Interviewer: The target is the bacterial UPF0102 protein BWY75_00508, with this sequence: MKETVIAKKRRLSPASTGEDLAALYLEEKGACLLERNFRVGKRCEIDIIAILEEADGKPHRDAKRTRYLTFVEVKTRRYETDPGAIEHTGLQAISRDKRQKIRLGALSYLEKLRKEPLPAHLGKSESLFLPLRFDLVLVDLQLSREAMQEFLKENDTTALKKAARIKHFEAIF

The starting minibinder is: MSEFFERVLSVVLNALKARHEEGDESITDDNLDIAFRNVQVALGGSKKQVKEIIKVLEKSDAPVLRRLLKVVKKYQ

This is the structural model for those sequences.
């Protein structure tokens, strides 16, 4: 009955493809996605805002797991051969100016949450007391330019997901 | 103090005062520590700003901010 609505998928572009794959990756890890493409005027855009539950690099081997209000930058690249030669060190993928713009966007989101609190199970006090984190998700697509164009044209998300290698840099800055 | 610094502090400190006035029982020392760390993360993690945060907190008579001040001083 709703087949027509479901069949009208959003058209994929190279940039939106990486963000879609990053969002799927985060959801598979149990993330609760709050926002996509959060914009503050012309100067700030945060690709994904999510709540992630992780034991981070401190003595996190305790029984407790921490939920983070996480601001995720997504970087998408295409290559045709073994990605072992790709020299993406996490922090260097995000310029200092971009990091500052992300911080401004995060602050604007916190101001938004004071006016429009998170869903009831998270509550206003949970959003204030969720530790903040800035992550990078790097999406490397191993396929030719021609194959990329064909998969985008056909909205072949499964093929794109199979071609993807994802690196997740937690608390990158 | 930069304009961004003051804005970050205003957002967090005003939220804490409002929740305290509402009787929010989630205001614990552990959660105040998280709020302080969030200020540091939003500011770029500079430890030099701890002194400036202390100066702002010392000017306030708000009970929740006096309690936060005690938490922050552990990081000096």

Designer: All structures and binding effects here are predictions from computer-modelled interfaces, not measurements.

Interviewer: Would changing the binder's phenylalanine 4 to tyrosine hurt its grip on the target?

Designer: No, it is predicted to improve it. Phe4, in the first helix, rests against the target's Arg103, Leu104 and Leu107. Tyrosine keeps an aromatic ring against the leucines but loses Arg103, so the contacts don't explain the gain. This mutant becomes the current lead.

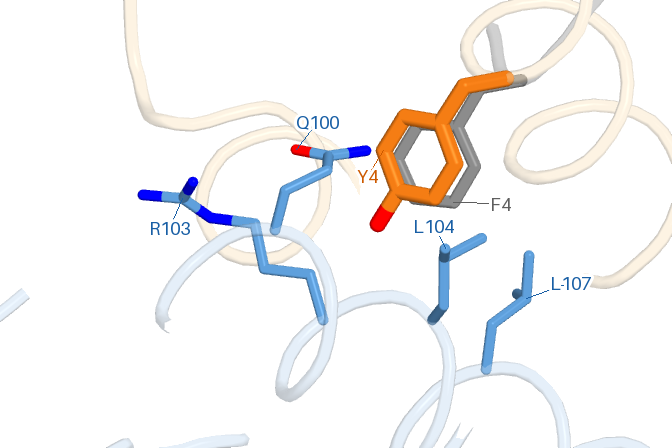
Phenylalanine 4 to tyrosine near the target's Gln100, Arg103, Leu104 and Leu107, with the old side chain gray, the new one orange and target residues blue. Dashes in these pictures mark polar contacts in a single prediction; the text goes by what most predictions agree on, which may be fewer bonds.

Interviewer: What are tyrosine 4 to phenylalanine and isoleucine 34 to lysine together likely to do to binding?

Designer: Likely diminish it greatly. The ring trades the target's Leu107 for Gln100 and Arg103. In the second helix, Ile34 covers the target's Phe129 and Pro131, while lysine keeps only Phe129. The binder's Arg7 also loses its salt bridge to Glu111. A charge may suit that nonpolar patch poorly, but this mutant also undoes the previous gain, so Tyr4 and Ile34 both stay.

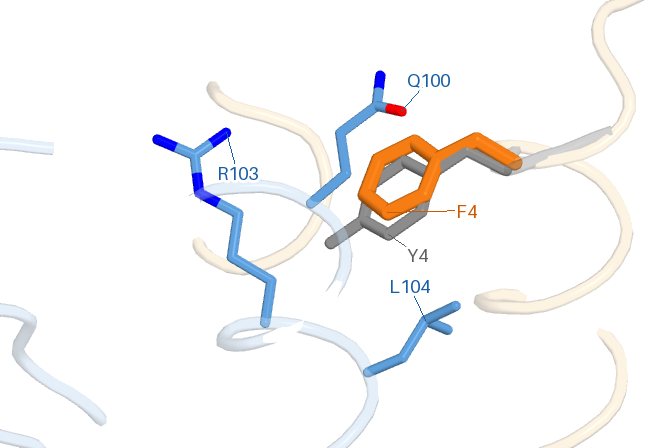
Tyrosine 4 to phenylalanine near the target's Gln100, Arg103 and Leu104, with the old binder laid onto the new pose.

Interviewer: Briefly: valine 11 to alanine with asparagine 14 to alanine, and binding?

Designer: The pair is predicted to impair it severely. Both sit in the first helix. Val11 meets the target's Leu107 and Glu111, whereas alanine only grazes Arg114, and position 14 gives up its own faint touch on Arg114. Lost nonpolar bulk is a plausible cause, though the two effects can't be separated.

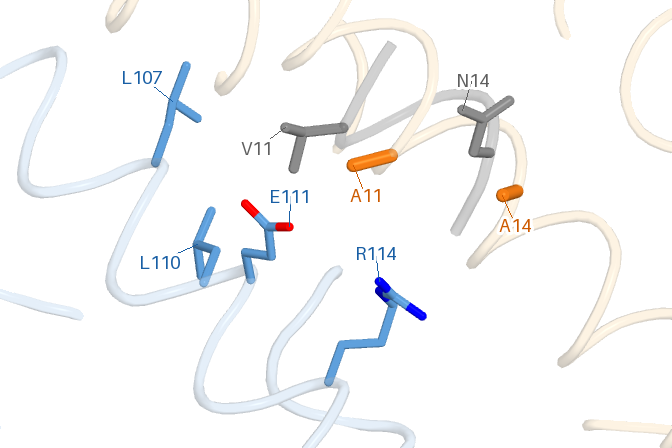
Valine 11 to alanine and asparagine 14 to alanine, with the target's Leu107, Leu110, Glu111 and Arg114.

Interviewer: With asparagine 38 to methionine, is binding tightened or loosened?

Designer: Much loosened, by the look of the prediction. From the second helix, Asn38 hydrogen-bonds to the target's backbone at Leu128, Leu130 and Leu132. Methionine has no amide to do that, and the model can no longer place the binder reliably. Those bonds probably anchor it to the target's loop and strand.

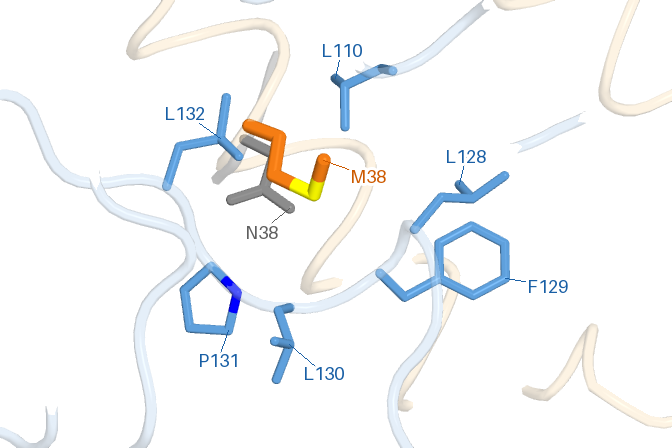
Asparagine 38 to methionine beside the target's stretch from Leu128 to Leu132.

Interviewer: Does tyrosine 4 to lysine, along with valine 12 to alanine, improve complementarity at the interface?

Designer: No, predicted binding worsens sharply, and no dependable arrangement emerges. Tyr4 lies against the target's Leu104 and Leu107, while Val12, further along the first helix, just brushes Leu128. I suspect the exchange of a ring for a positive charge near the target's Arg103, but this pair alone can't settle it.

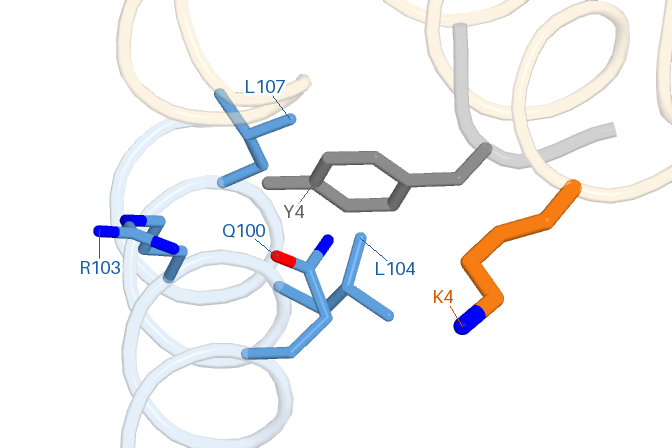
Tyrosine 4 to lysine near the target's Gln100, Arg103, Leu104 and Leu107.

Interviewer: Would arginine 19 to glutamate hurt the binder's grip?

Designer: No, predicted binding holds about steady. Arg19, late in the first helix, hydrogen-bonds to the backbone of the target's Ser125 and leans on Leu128. Glutamate only skims Ser125 and Phe129, so the arginine's contacts seem dispensable. With no clear gain, the current lead stays.

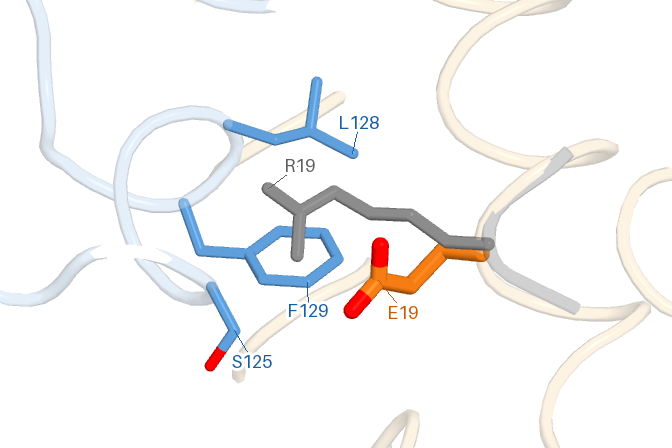
Arginine 19 to glutamate near the target's Ser125, Leu128 and Phe129.

Interviewer: What's alanine 35 to leucine likely to do to binding?

Designer: Likely diminish it. Ala35, in the second helix, sits against the target's Phe129. Leucine reaches Leu128 as well, but the binder's Arg7 loses its hold on Leu107, Ser108 and Glu111. Extra bulk here may nudge the binder out of its best fit.

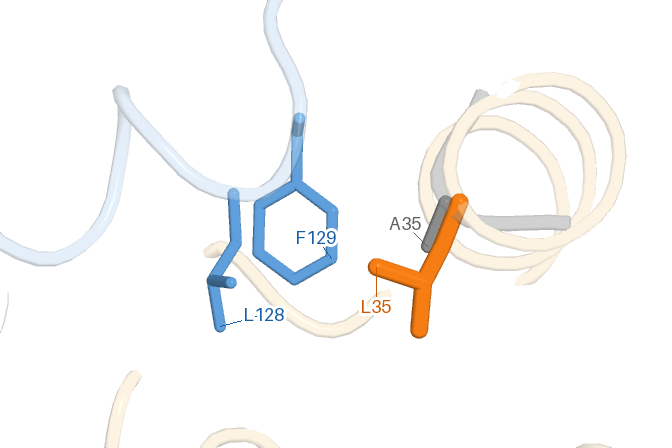
Alanine 35 to leucine beside the target's Leu128 and Phe129.

Interviewer: Briefly: asparagine 31 to glutamine, and binding?

Designer: It improves it in the prediction. Either amide, early in the second helix, touches the target's Phe129. The differences lie nearby: the binder's Arg19 leaves Ser125 and Leu128 to meet Phe129 and form a salt bridge with Glu126. The longer side chain may help through that rearrangement. Gln31 joins Tyr4 in the current lead.

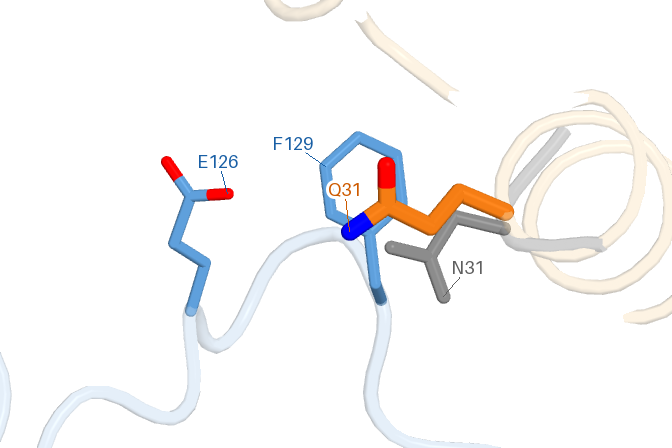
Asparagine 31 to glutamine with the target's Glu126 and Phe129.

Interviewer: With leucine 16 to tryptophan, is binding tightened or loosened?

Designer: Greatly loosened, going by the model. Leu16, in the first helix, nestles against the target's Leu128 and Phe129. Tryptophan makes no lasting contact, the binder shifts, and its Arg7 loses Leu107 and Ser108. The double ring is probably too large for this space.

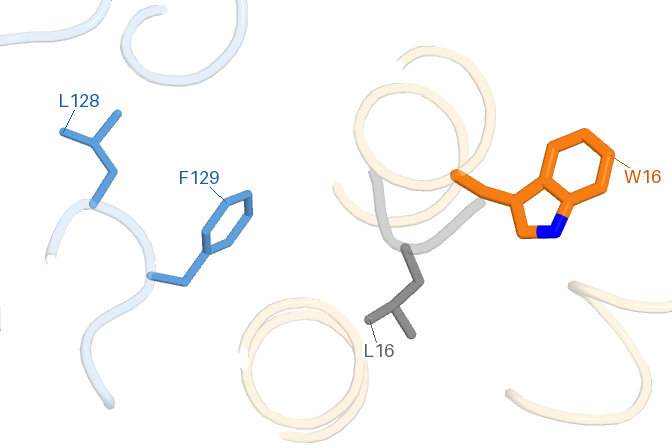
Leucine 16 to tryptophan near the target's Leu128 and Phe129.

Interviewer: Does valine 8 to alanine improve complementarity?

Designer: No, computed binding is far worse, and the binder's placement becomes uncertain. Val8, in the first helix, touches the target's Leu107. Its branched side chain may both cover that leucine and support the binder's own fold, which alanine would do less well.

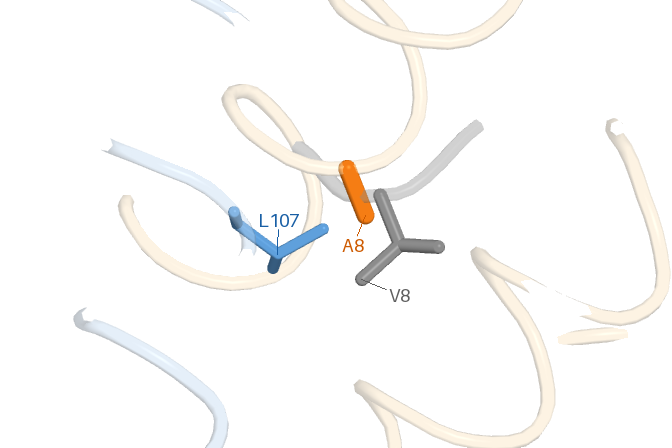
Valine 8 to alanine beside the target's Leu107.

Interviewer: Would valine 11 to lysine hurt the binder's grip?

Designer: No, binding is expected to hold about steady. Lysine keeps valine's contact with the target's Leu107, hydrogen-bonds to Ser108 and forms a salt bridge with Glu111. However, the binder's Arg7 loses those very interactions. One residue seems simply to take over the other's job, and Val11 stays.

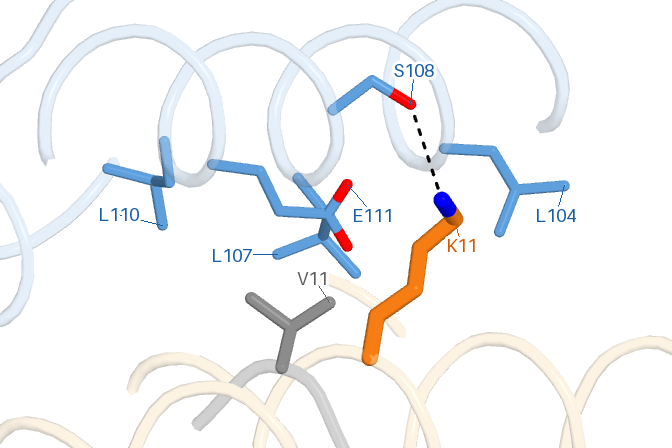
Valine 11 to lysine near the target's Leu107, Ser108 and Glu111.

Interviewer: What are valine 11 to alanine and glycine 44 to arginine likely to do to binding?

Designer: Likely diminish it. Ala11 keeps the target's Leu107 but loses Glu111. Gly44, in a binder loop, hardly reaches the target's Arg103, while arginine presses against it, bringing like charges together. Repulsion, lost bulk or both could be responsible.

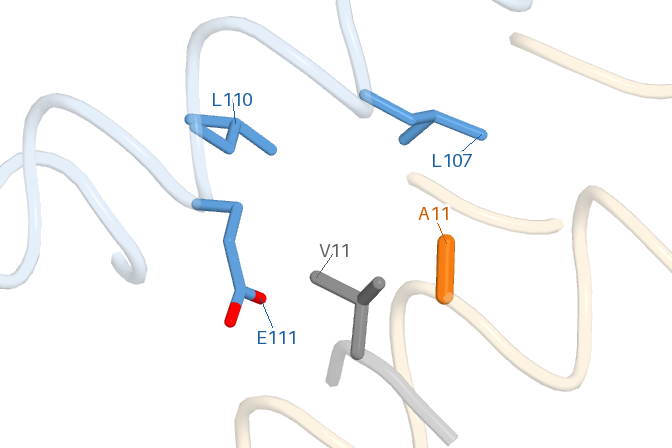
Valine 11 to alanine near the target's Leu107, Leu110 and Glu111.

Interviewer: Briefly: valine 12 to alanine alone, and binding?

Designer: Essentially no predicted effect, so the current lead stands. The faint contact with the target's Leu128 disappears, and the binder's Arg7 moves from Leu107, Ser108 and Glu111 to Leu104 without apparent cost. That points to Lys4 as the trouble in the earlier pair, although that mutant lacked Gln31.

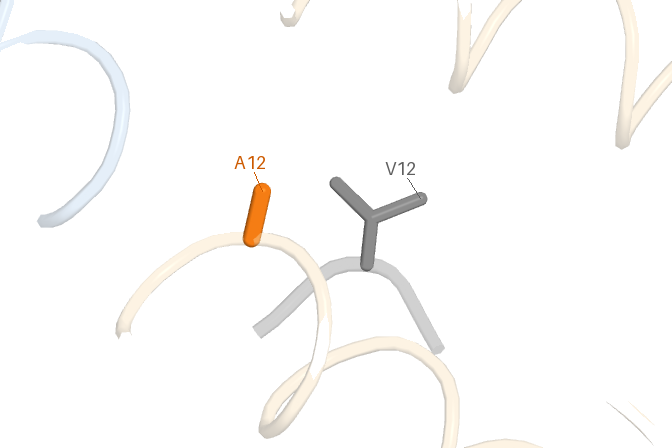
Valine 12 to alanine, with no target residue close enough to be drawn.

Interviewer: With arginine 19 to leucine, is binding tightened or loosened?

Designer: Loosened, by the look of the model. Leucine keeps the target's Phe129 and touches Ser125, but cannot replace the salt bridge to Glu126. Since glutamate was tolerated earlier, this spot may want a polar side chain more than one particular charge.

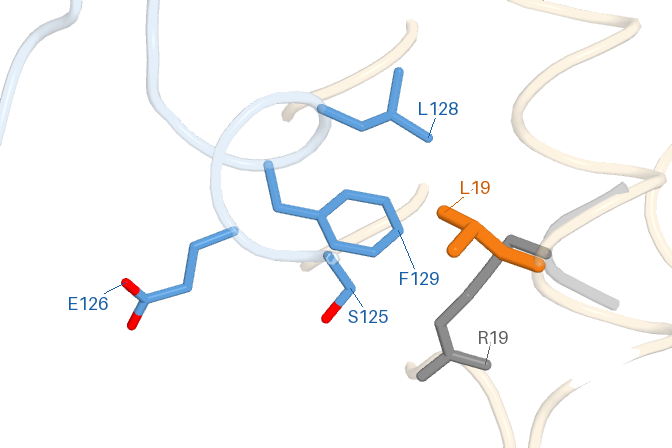
Arginine 19 to leucine near the target's Ser125, Glu126, Leu128 and Phe129.

Interviewer: Does arginine 19 to glutamate improve complementarity now that Gln31 is present?

Designer: No, predicted binding is about unchanged. Glutamate gives up the target's Glu126 but forms a salt bridge with Arg114, hydrogen-bonds to Ser125 and lies against Leu128 and Phe129. Either charge can apparently find a partner here. The current lead keeps Arg19.

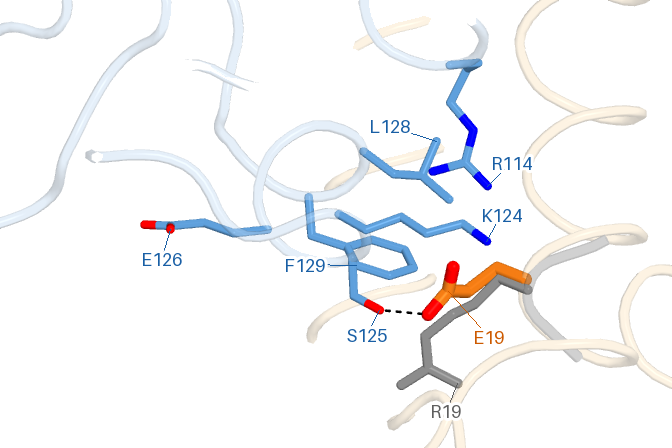
Arginine 19 to glutamate with the target's Arg114, Ser125, Glu126, Leu128 and Phe129.

Interviewer: Would arginine 7 to tyrosine, with isoleucine 27 to tyrosine, hurt the binder's grip?

Designer: Yes, the pair is predicted to weaken binding greatly. In the first helix, position 7 abandons the target's Leu107, Ser108 and Glu111 for Arg114 and Leu128. Position 27, in a loop, still touches Phe129. The binder shifts, pulling its Val11 off Leu107 and Glu111. Either ring could be driving that displacement.

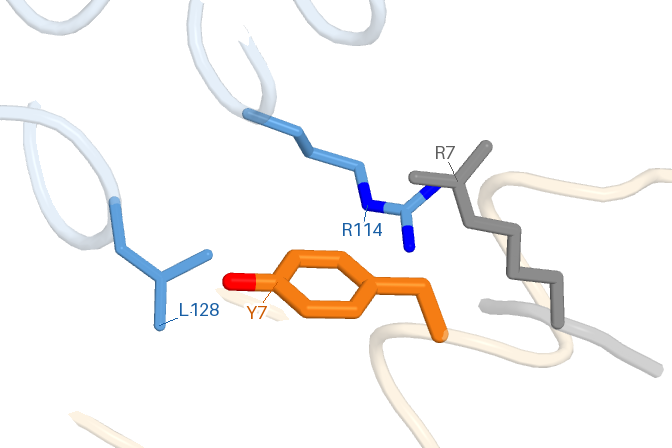
Arginine 7 to tyrosine near the target's Arg114 and Leu128, with the old binder laid onto the new pose.

Interviewer: What are valine 11 to phenylalanine and alanine 42 to leucine likely to do to binding?

Designer: Likely enhance it. Phe11 keeps the target's Leu107 and Glu111 and extends to Leu110 and Arg114. In the second helix, Ala42 only grazes Arg103, whereas leucine settles against Leu107, Leu110 and Leu132. The binder's Tyr4 also gains a hydrogen bond to the Arg103 backbone. Fuller coverage of the leucine patch probably helps, though neither substitution can be credited alone. Both enter the current lead.

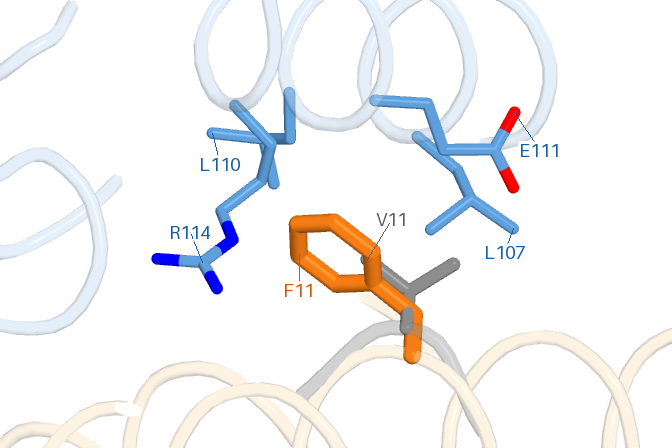
Valine 11 to phenylalanine with the target's Leu107, Leu110, Glu111 and Arg114.

Interviewer: Briefly: valine 8 to phenylalanine with phenylalanine 11 to proline, and binding?

Designer: They impair it in the prediction. Val8 now only skims the target's Leu107, and phenylalanine reaches both Leu107 and Leu110. But Pro11 keeps only Arg114, and proline tends to disrupt helices. That may outweigh any benefit at position 8, though the effects aren't separated. Neither is kept.

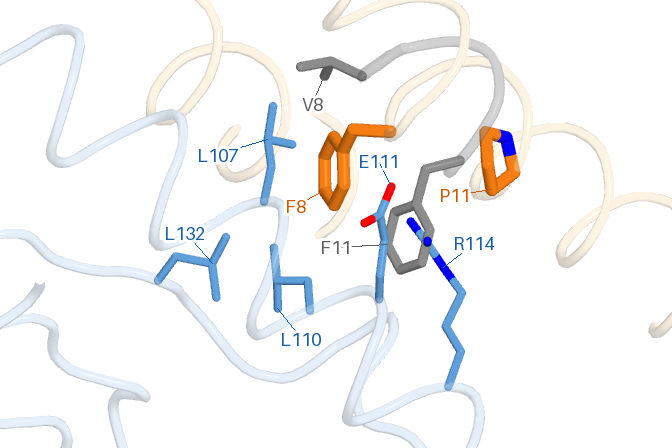
Valine 8 to phenylalanine and phenylalanine 11 to proline near the target's Leu107, Leu110, Glu111, Arg114 and Leu132.

Interviewer: Which design comes out best overall?

Designer: The one carrying Tyr4, Phe11, Gln31 and Leu42. It has a confidently modelled interface and is predicted to bind far better than the start. Its sequence is: MSEYFERVLSFVLNALKARHEEGDESITDDQLDIAFRNVQVLLGGSKKQVKEIIKVLEKSDAPVLRRLLKVVKKYQ

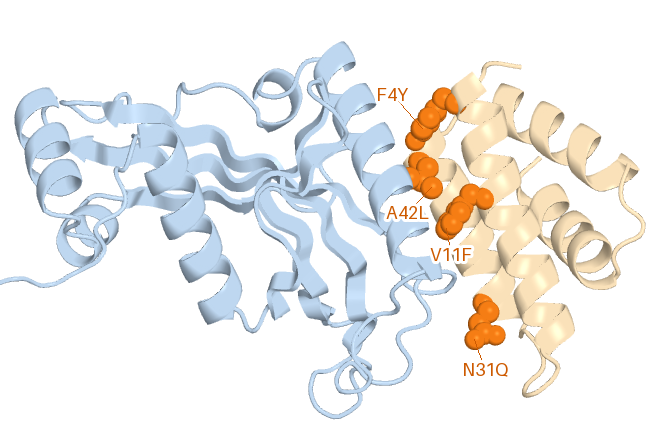
The whole final complex, with the target pale blue, the binder pale orange and side chains that differ from the start as orange spheres.

Interviewer: What does this target want from a binder?

Designer: The predictions favor nonpolar cover for two patches. Over the target's helical Leu104, Leu107 and Leu110, they favor tyrosine at binder position 4, more bulk than alanine at 8, and Phe11 together with Leu42. Around the target's Leu128, Phe129 and Pro131, they favor a moderately sized Leu16, a small Ala35 and Gln31, with isoleucines retained at 27 and 34.

Among the binder's polar residues, Asn38 appears essential for bonding to the target's backbone. Position 19 takes either charge better than leucine, and Arg7 pairs with the target's Glu111, though some mutants lose that bridge harmlessly.

The predictions argue against oversized side chains at 16 and 35, and against losing the amide at 38. More tentatively, since these come from paired substitutions, they discourage positive charges at 4, 34 and 44, tyrosines at 7 and 27 together, and alanine or proline at 11.